A lone tyrosine, set in a helix beside an exposed β-strand, was the landmark of this site on a bacterial ABC-type transport auxiliary lipoprotein component domain-containing protein.

Target sequence: MKLLLPLVAITLLSACAGNAQVNYYQVSMPLAAATAVSETQGTLPLQLQPVKVANYLNGAGLVMQRSEVELVVASRNLWADALDQQLYRLLAEQIRARLPGIPVATATDPAAIRLHLTIDRFHAQANGNAVISGFYSLDAPKGRITQSFSYQRPLDADGYPALVRALSHSWQQLVSDLIVHIEQQYL

Starting 69-residue minibinder: MLEKMGEDEYVYFQFKKDGEEIVISLTKKHFEDEKIRKEVREMMREGELLEIDSPPGVSKEEVLERIES

Predicted starting complex, target first:
Amino acid sequence: MKLLLPLVAITLLSACAGNAQVNYYQVSMPLAAATAVSETQGTLPLQLQPVKVANYLNGAGLVMQRSEVELVVASRNLWADALDQQLYRLLAEQIRARLPGIPVATATDPAAIRLHLTIDRFHAQANGNAVISGFYSLDAPKGRITQSFSYQRPLDADGYPALVRALSHSWQQLVSDLIVHIEQQYL
Amino acid sequence: MLEKMGEDEYVYFQFKKDGEEIVISLTKKHFEDEKIRKEVREMMREGELLEIDSPPGVSKEEVLERIES
Repeated sequence: MKLLLPLVAITLLSACAGNAQVNYYQVSMPLAAATAVSETQGTLPLQLQPVKVANYLNGAGLVMQRSEVELVVASRNLWADALDQQLYRLLAEQIRARLPGIPVATATDPAAIRLHLTIDRFHAQANGNAVISGFYSLDAPKGRITQSFSYQRPLDADGYPALVRALSHSWQQLVSDLIVHIEQQYL
Repeated sequence: MLEKMGEDEYVYFQFKKDGEEIVISLTKKHFEDEKIRKEVREMMREGELLEIDSPPGVSKEEVLERIES
């Protein structure tokens, strides 16, 4: 009887510790396929540089703001793969689908228009919004254009699934605006 | 101090506290706010500082000096 009581206690502690679940998320483009195909044509290739994210976004955990300056990195709600890689793939896919008349460089080309995208914020805010902020630049032989951005979107529910939905919608808006600015380089 | 830091740049402090990973994200303007510097100092006492990530031209030593001022 004495031996059974400590064994039960050990078993209960193990059960509690062992039941933690990890959830994995991906950024998505929530609209049905990008249906607005641009008629823009051009001969200058576009080269998409790797997406840069702030160092705190290089970890796997989804991020939530707790105060004006404090961010909490989730330990059990994780990006399924690196955020910078997800964003690069989504952006490249959208550019190819929506700008079929613009060549995309597959190797370094000094004549290419180079697109640089930097993400500084990609998280839940304390006020119940999601934020995506940063800047992008289009670097062409004629000159460089830089545009800062900040997209905020309310979460439609509590929790990380709602955060990912809001971030994905804001990402779509950023991609749409970026495509407009790319088109302008060819006018 | 922090003269090479751009207005749209961030310094990130990564902490471990009570099993949580916590990041404090400061703009240049936040460094001017004594309440925020105090909040960082309190986190340094309560948690374990893992890393300071600063923009080019802004050293960890310069950042720490500003926080302690």

Every structure and binding outcome here was computed, and none was measured.

In the starting model, the binder's second strand paired with the target's strand through backbone hydrogen bonds to Val69, Leu71 and Val73. Binder Tyr12 and Val23 lay against the landmark, target Tyr56. Each trial was compared with the best design up to that point, called the reference.

## Trial 1: Ser25Trp

Relative to the starting reference, Ser25Trp made for a far poorer predicted binder. This second-strand position kept its backbone hydrogen bond to target Val69, but binder Tyr10, Tyr12 and Asp53 lost their packing against target Asp120, Ala54 and Asn55, respectively. The bulky indole may have pushed the binder's sheet out of place.

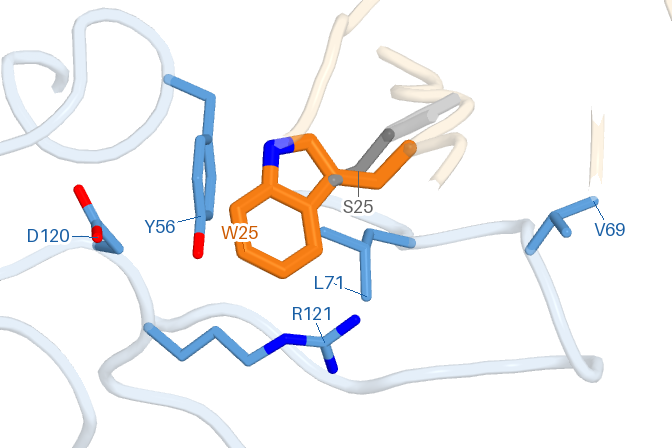
Ser25Trp is shown with the old side chain in gray, the new one in orange, and target Tyr56, Val69, Leu71, Asp120 and Arg121 in blue. Here and below, any dashes link polar atoms that lie close in one sampled model; some don't hold up in repeat predictions, and the text doesn't count them.

## Trial 2: Glu21Arg/Ser25Asp

Owing to Glu21Arg/Ser25Asp, the complex was predicted to weaken sharply. Both positions kept their backbone pairing, Asp25 added a salt bridge to target Arg121, and binder Gln14 reached target Tyr56. These apparently favorable contacts did not explain the drop, and neither substitution could be blamed alone.

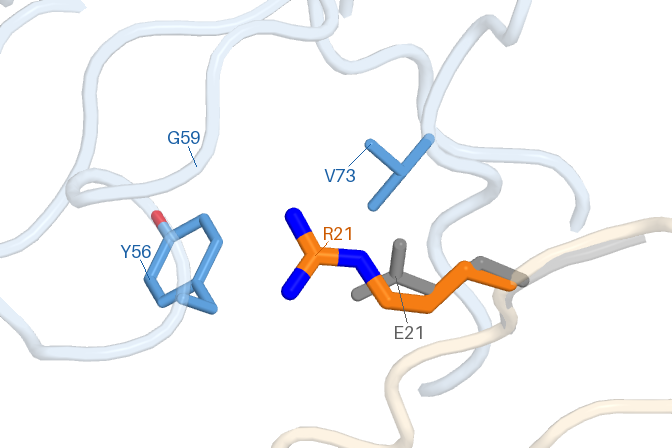
Glu21Arg is shown with target Tyr56, Gly59 and Val73.

## Trial 3: His30Lys

Set against the reference, the His30Lys variant was expected to bind much more weakly. His30, in the binder's first helix, had hydrogen-bonded to target Glu68 and rested on Val69. Lysine kept only the valine contact, despite a charge complementary to the glutamate. The shape and bonding geometry of the imidazole probably mattered more than charge.

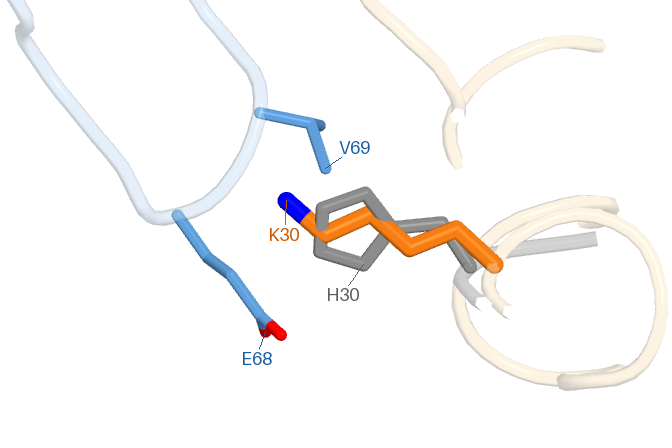
His30Lys is shown beside target Glu68 and Val69.

## Trial 4: Leu26Val/Met43Val

Against the target, Leu26Val/Met43Val made for a far worse binder in the prediction. Second-strand Leu26 had packed against target Val69, while Met43 in the second helix had only grazed target Glu70. Neither valine held a steady contact. Lost reach was a plausible cause, even though binder Ile24 and His30 gained packing against target Glu70 and Glu68, respectively.

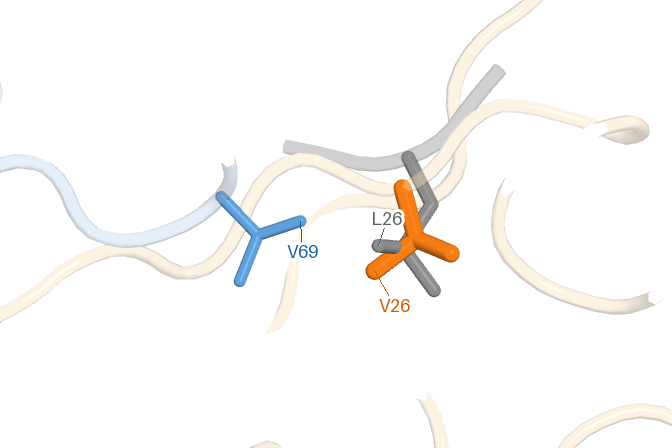
Leu26Val is shown with target Val69.

## Trial 5: Ile22Phe/Leu26Met

The Ile22Phe/Leu26Met variant was predicted to bind far less tightly than the reference. The original strand residues had contacted target Glu70 and Val69, respectively. The variant could not be placed reliably on the target, so there were no new contacts to interpret. The starting design remained the reference.

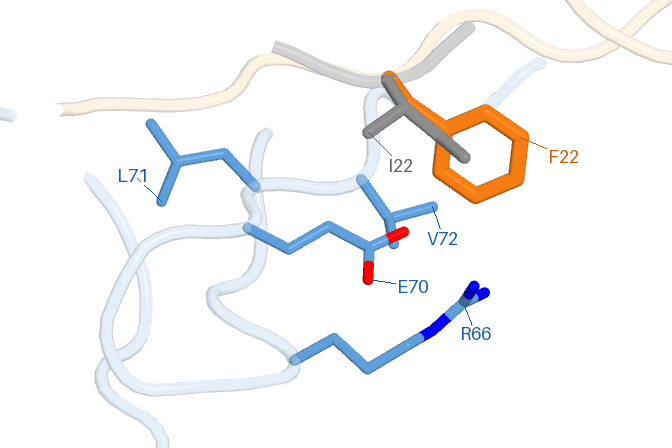
Ile22Phe is shown with target Arg66, Glu70, Leu71 and Val72.

## Trial 6: Ile24Tyr

Relative to the reference, Ile24Tyr gave a better predicted binder. In the middle of the pairing strand, isoleucine had touched only target Val69. Tyrosine covered both Val69 and Glu70 and hydrogen-bonded to the latter, while binder His30 gained packing against target Glu68. The longer side chain may have fitted this stretch better. Tyr24 was carried forward.

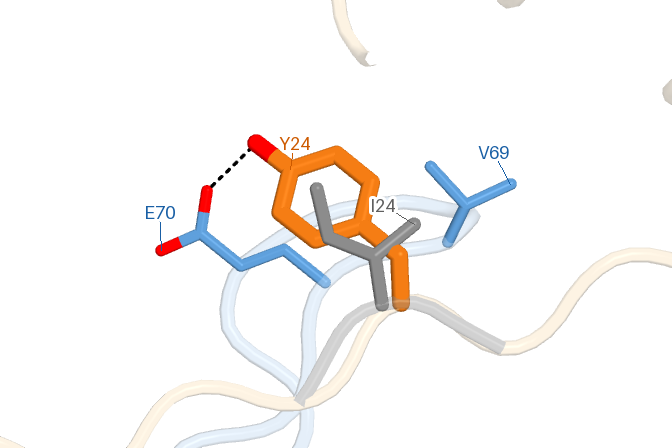
Ile24Tyr is shown alongside target Val69 and Glu70.

## Trial 7: His30Phe

With His30Phe, the modelled complex weakened. Phenylalanine still lay against target Glu68 and Val69, but could not replace histidine's hydrogen bond to Glu68. The bond from binder Tyr24 to target Glu70 also disappeared. Together with the lysine result, this suggested that position 30 needed a well-placed polar group as well as packing.

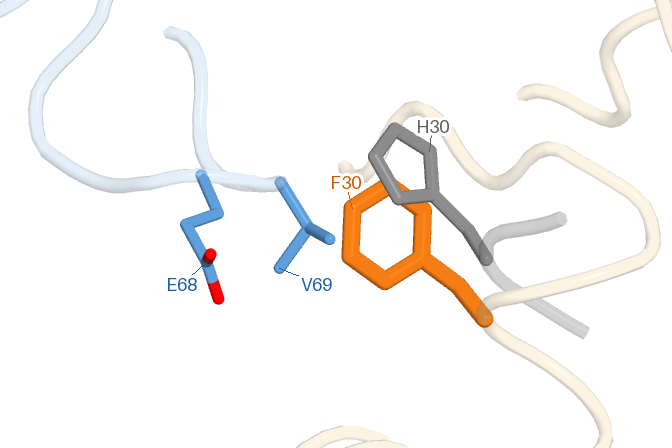
His30Phe is shown with target Glu68 and Val69.

## Trial 8: Tyr12Phe/Ile22Leu

Compared with the reference, the Tyr12Phe/Ile22Leu variant was computed to bind more tightly. On the first strand, Phe12 stayed against target Ala54 and Tyr56, and traded a hydrogen bond to the Asp120 backbone for packing against that residue. Position 22 switched from target Glu70 to Val72, a more natural partner for a hydrophobic side chain.

Elsewhere, binder Gln14 met target Tyr56, binder Asp53 moved its hydrogen bond to the backbone of target Asn55, and binder Glu39 no longer sat near the like-charged target Glu70. Both substitutions were kept, with their separate contributions unresolved.

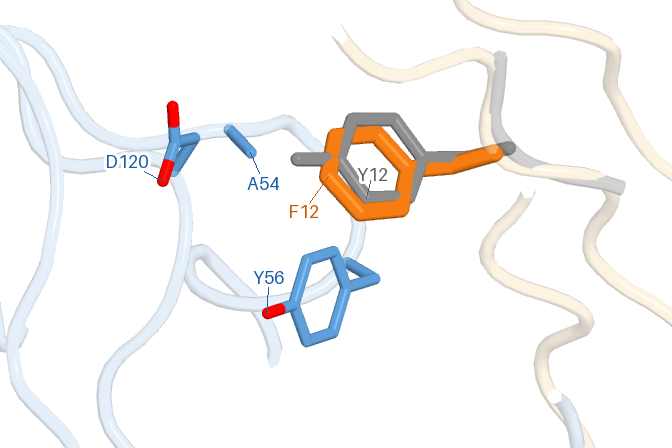
Tyr12Phe is shown with target Ala54, Tyr56 and Asp120.

## Trial 9: Glu21Ala

Against the target, Glu21Ala made for a worse predicted binder. Alanine retained both the backbone hydrogen bond and the packing with target Val73, so the contacts offered no explanation. Its small surface or modest strand propensity may have played a part.

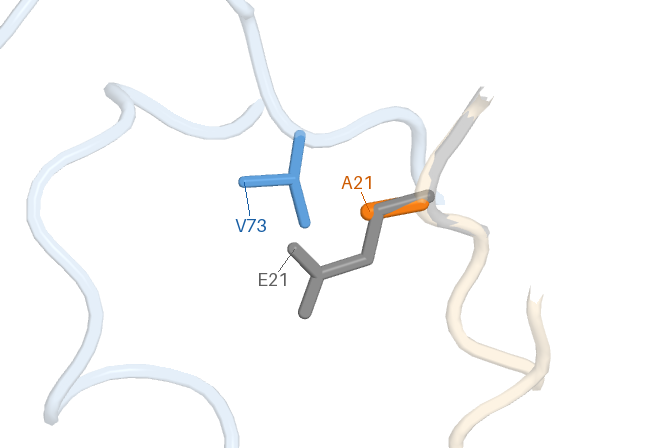
Glu21Ala is shown next to target Val73.

## Trial 10: Phe12Leu

The Phe12Leu variant was expected to bind much less tightly than the reference. Phenylalanine had spanned target Ala54, Tyr56 and Asp120, whereas leucine reached only Tyr56. Binder Gln14 and Ser25 also lost their packing against target Tyr56 and Leu71, respectively. Hydrophobicity alone seemed insufficient where a broad, flat ring could bridge separate parts of the target.

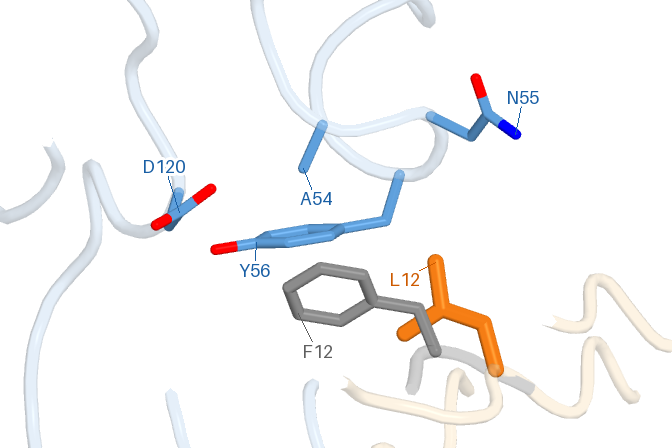
Phe12Leu is shown with target Ala54, Asn55, Tyr56 and Asp120.

## Trial 11: Glu21His/Glu51Asp

Relative to the reference, Glu21His/Glu51Asp improved predicted binding. His21 met target Val73 just as glutamate had. On the third strand, the shorter Asp51 kept a hydrogen bond to target Asn55 but gave up packing against it. Binder Glu20 lost contact with target Val72, and binder Glu39 again approached target Glu70. None of this accounted for the gain, but the pair entered the reference.

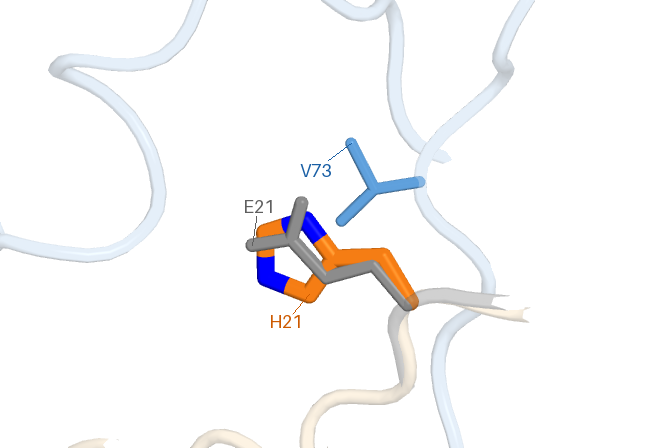
Glu21His is shown with target Val73.

## Trial 12: Phe12Tyr/Glu20Arg

Owing to Phe12Tyr/Glu20Arg, the complex was predicted to weaken. Second-strand Glu20 had formed a salt bridge with target Arg66, and Arg20 put a like charge there instead. Tyr12 regained its bond to the target's Asp120 backbone, but neither it nor binder Tyr10 still packed against that residue, and binder Tyr24 lost its bond to target Glu70. Charge repulsion was a likely contributor, though it was never tested alone.

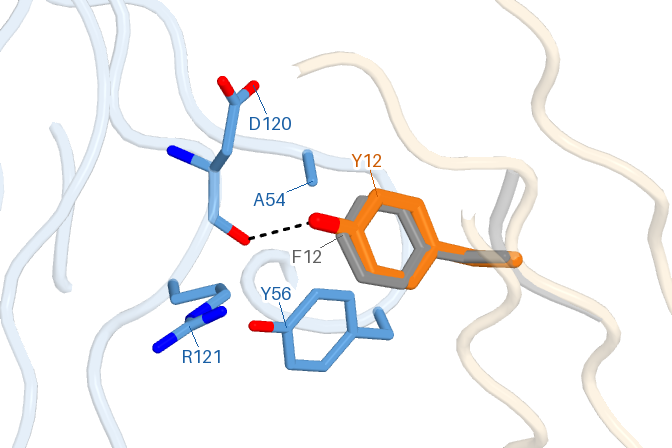
Phe12Tyr is shown with target Ala54, Tyr56, Asp120 and Arg121.

## Trial 13: Tyr24Met

Side by side, the Tyr24Met variant and the reference were predicted to bind about equally. Methionine only brushed target Val69 and lost tyrosine's packing and hydrogen bond with Glu70. That argued against crediting the earlier gain simply to the hydrogen bond. Perhaps replacing the β-branched isoleucine was what mattered, although the surrounding design had also changed since then. Tyr24 stayed.

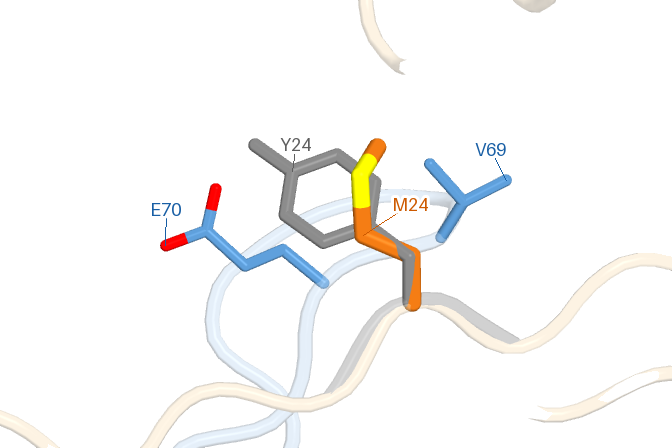
Tyr24Met is shown beside target Val69 and Glu70.

## Trial 14: His21Tyr/Val23Ser

Against the target, His21Tyr/Val23Ser made for a far worse modelled binder. Tyr21 lost the backbone pairing with target Val73 and hardly reached it. Ser23 kept valine's contacts with target Tyr56 and Leu71, but offered these largely nonpolar neighbors a small polar group. Binder Tyr24 lost its bond to target Glu70, and binder Ser25 its packing against target Leu71. Together, the substitutions appeared to loosen the paired strand.

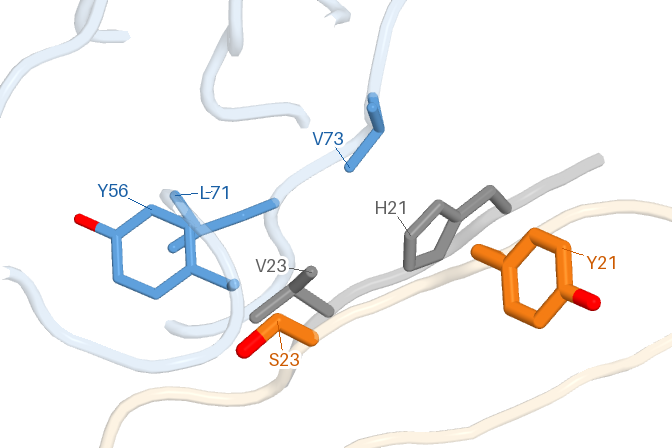
His21Tyr/Val23Ser is shown with target Tyr56, Leu71 and Val73.

## Trial 15: Tyr10Arg/Phe12Tyr

The Tyr10Arg/Phe12Tyr variant was expected to bind about as well as the reference. From a binder loop, Tyr10 had lain against target Asp120 and Arg121 and hydrogen-bonded to the latter. Arg10 kept only the Arg121 packing, now between like charges. Tyr12 again swapped packing against target Asp120 for a bond to its backbone. The contacts left it unclear why this was tolerated, and the reference was retained.

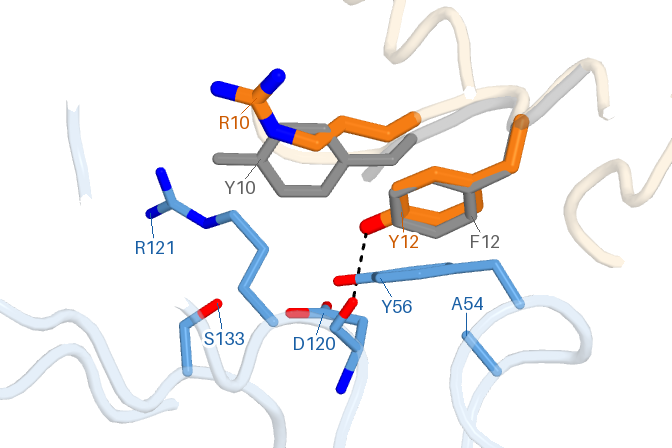
Tyr10Arg/Phe12Tyr is shown with target Ala54, Tyr56, Asp120, Arg121 and Ser133.

## The resulting design

The best design came from trial 11 and carried Tyr12Phe/Glu21His/Ile22Leu/Ile24Tyr/Glu51Asp. It was predicted to bind far better than the start, with a confidently modelled interface.

Final sequence: MLEKMGEDEYVFFQFKKDGEHLVYSLTKKHFEDEKIRKEVREMMREGELLDIDSPPGVSKEEVLERIES

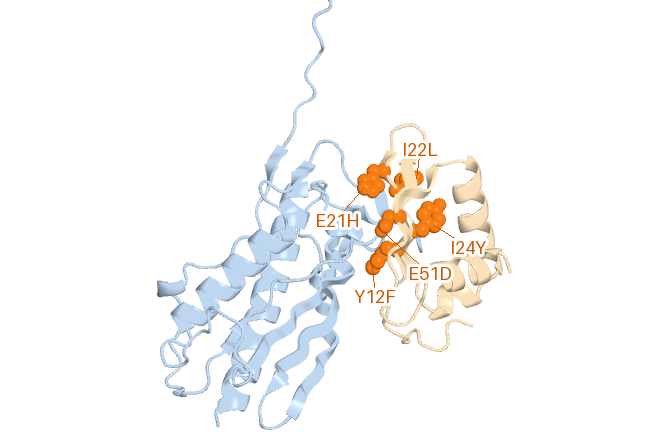
The final complex is shown with the target in pale blue, the binder in pale orange, and side chains that differ from the start as orange spheres.

Overall, the predictions favored a binder strand whose positions 21, 23 and 25 paired with target Val73, Leu71 and Val69. Around target Tyr56, they favored an aromatic ring at binder position 12, accompanied by the nonpolar Val23. Near target Glu68 and Val69, they favored a hydrogen-bonding histidine at binder position 30, a small serine at 25, and tyrosine at 24, where methionine did about as well.

Support for the binder's other preferences came only from paired substitutions: leucines at 22 and 26 against the target's valines, histidine at 21, an acid at 20 facing target Arg66, and aspartate at 51 by target Asn55.

The clearest things to avoid in the binder were tryptophan at 25, leucine at 12, alanine at 21, and lysine or phenylalanine at 30. More tentatively, the predictions also disfavored a positive charge at 20, a polar residue at 23 and a shorter side chain at 26.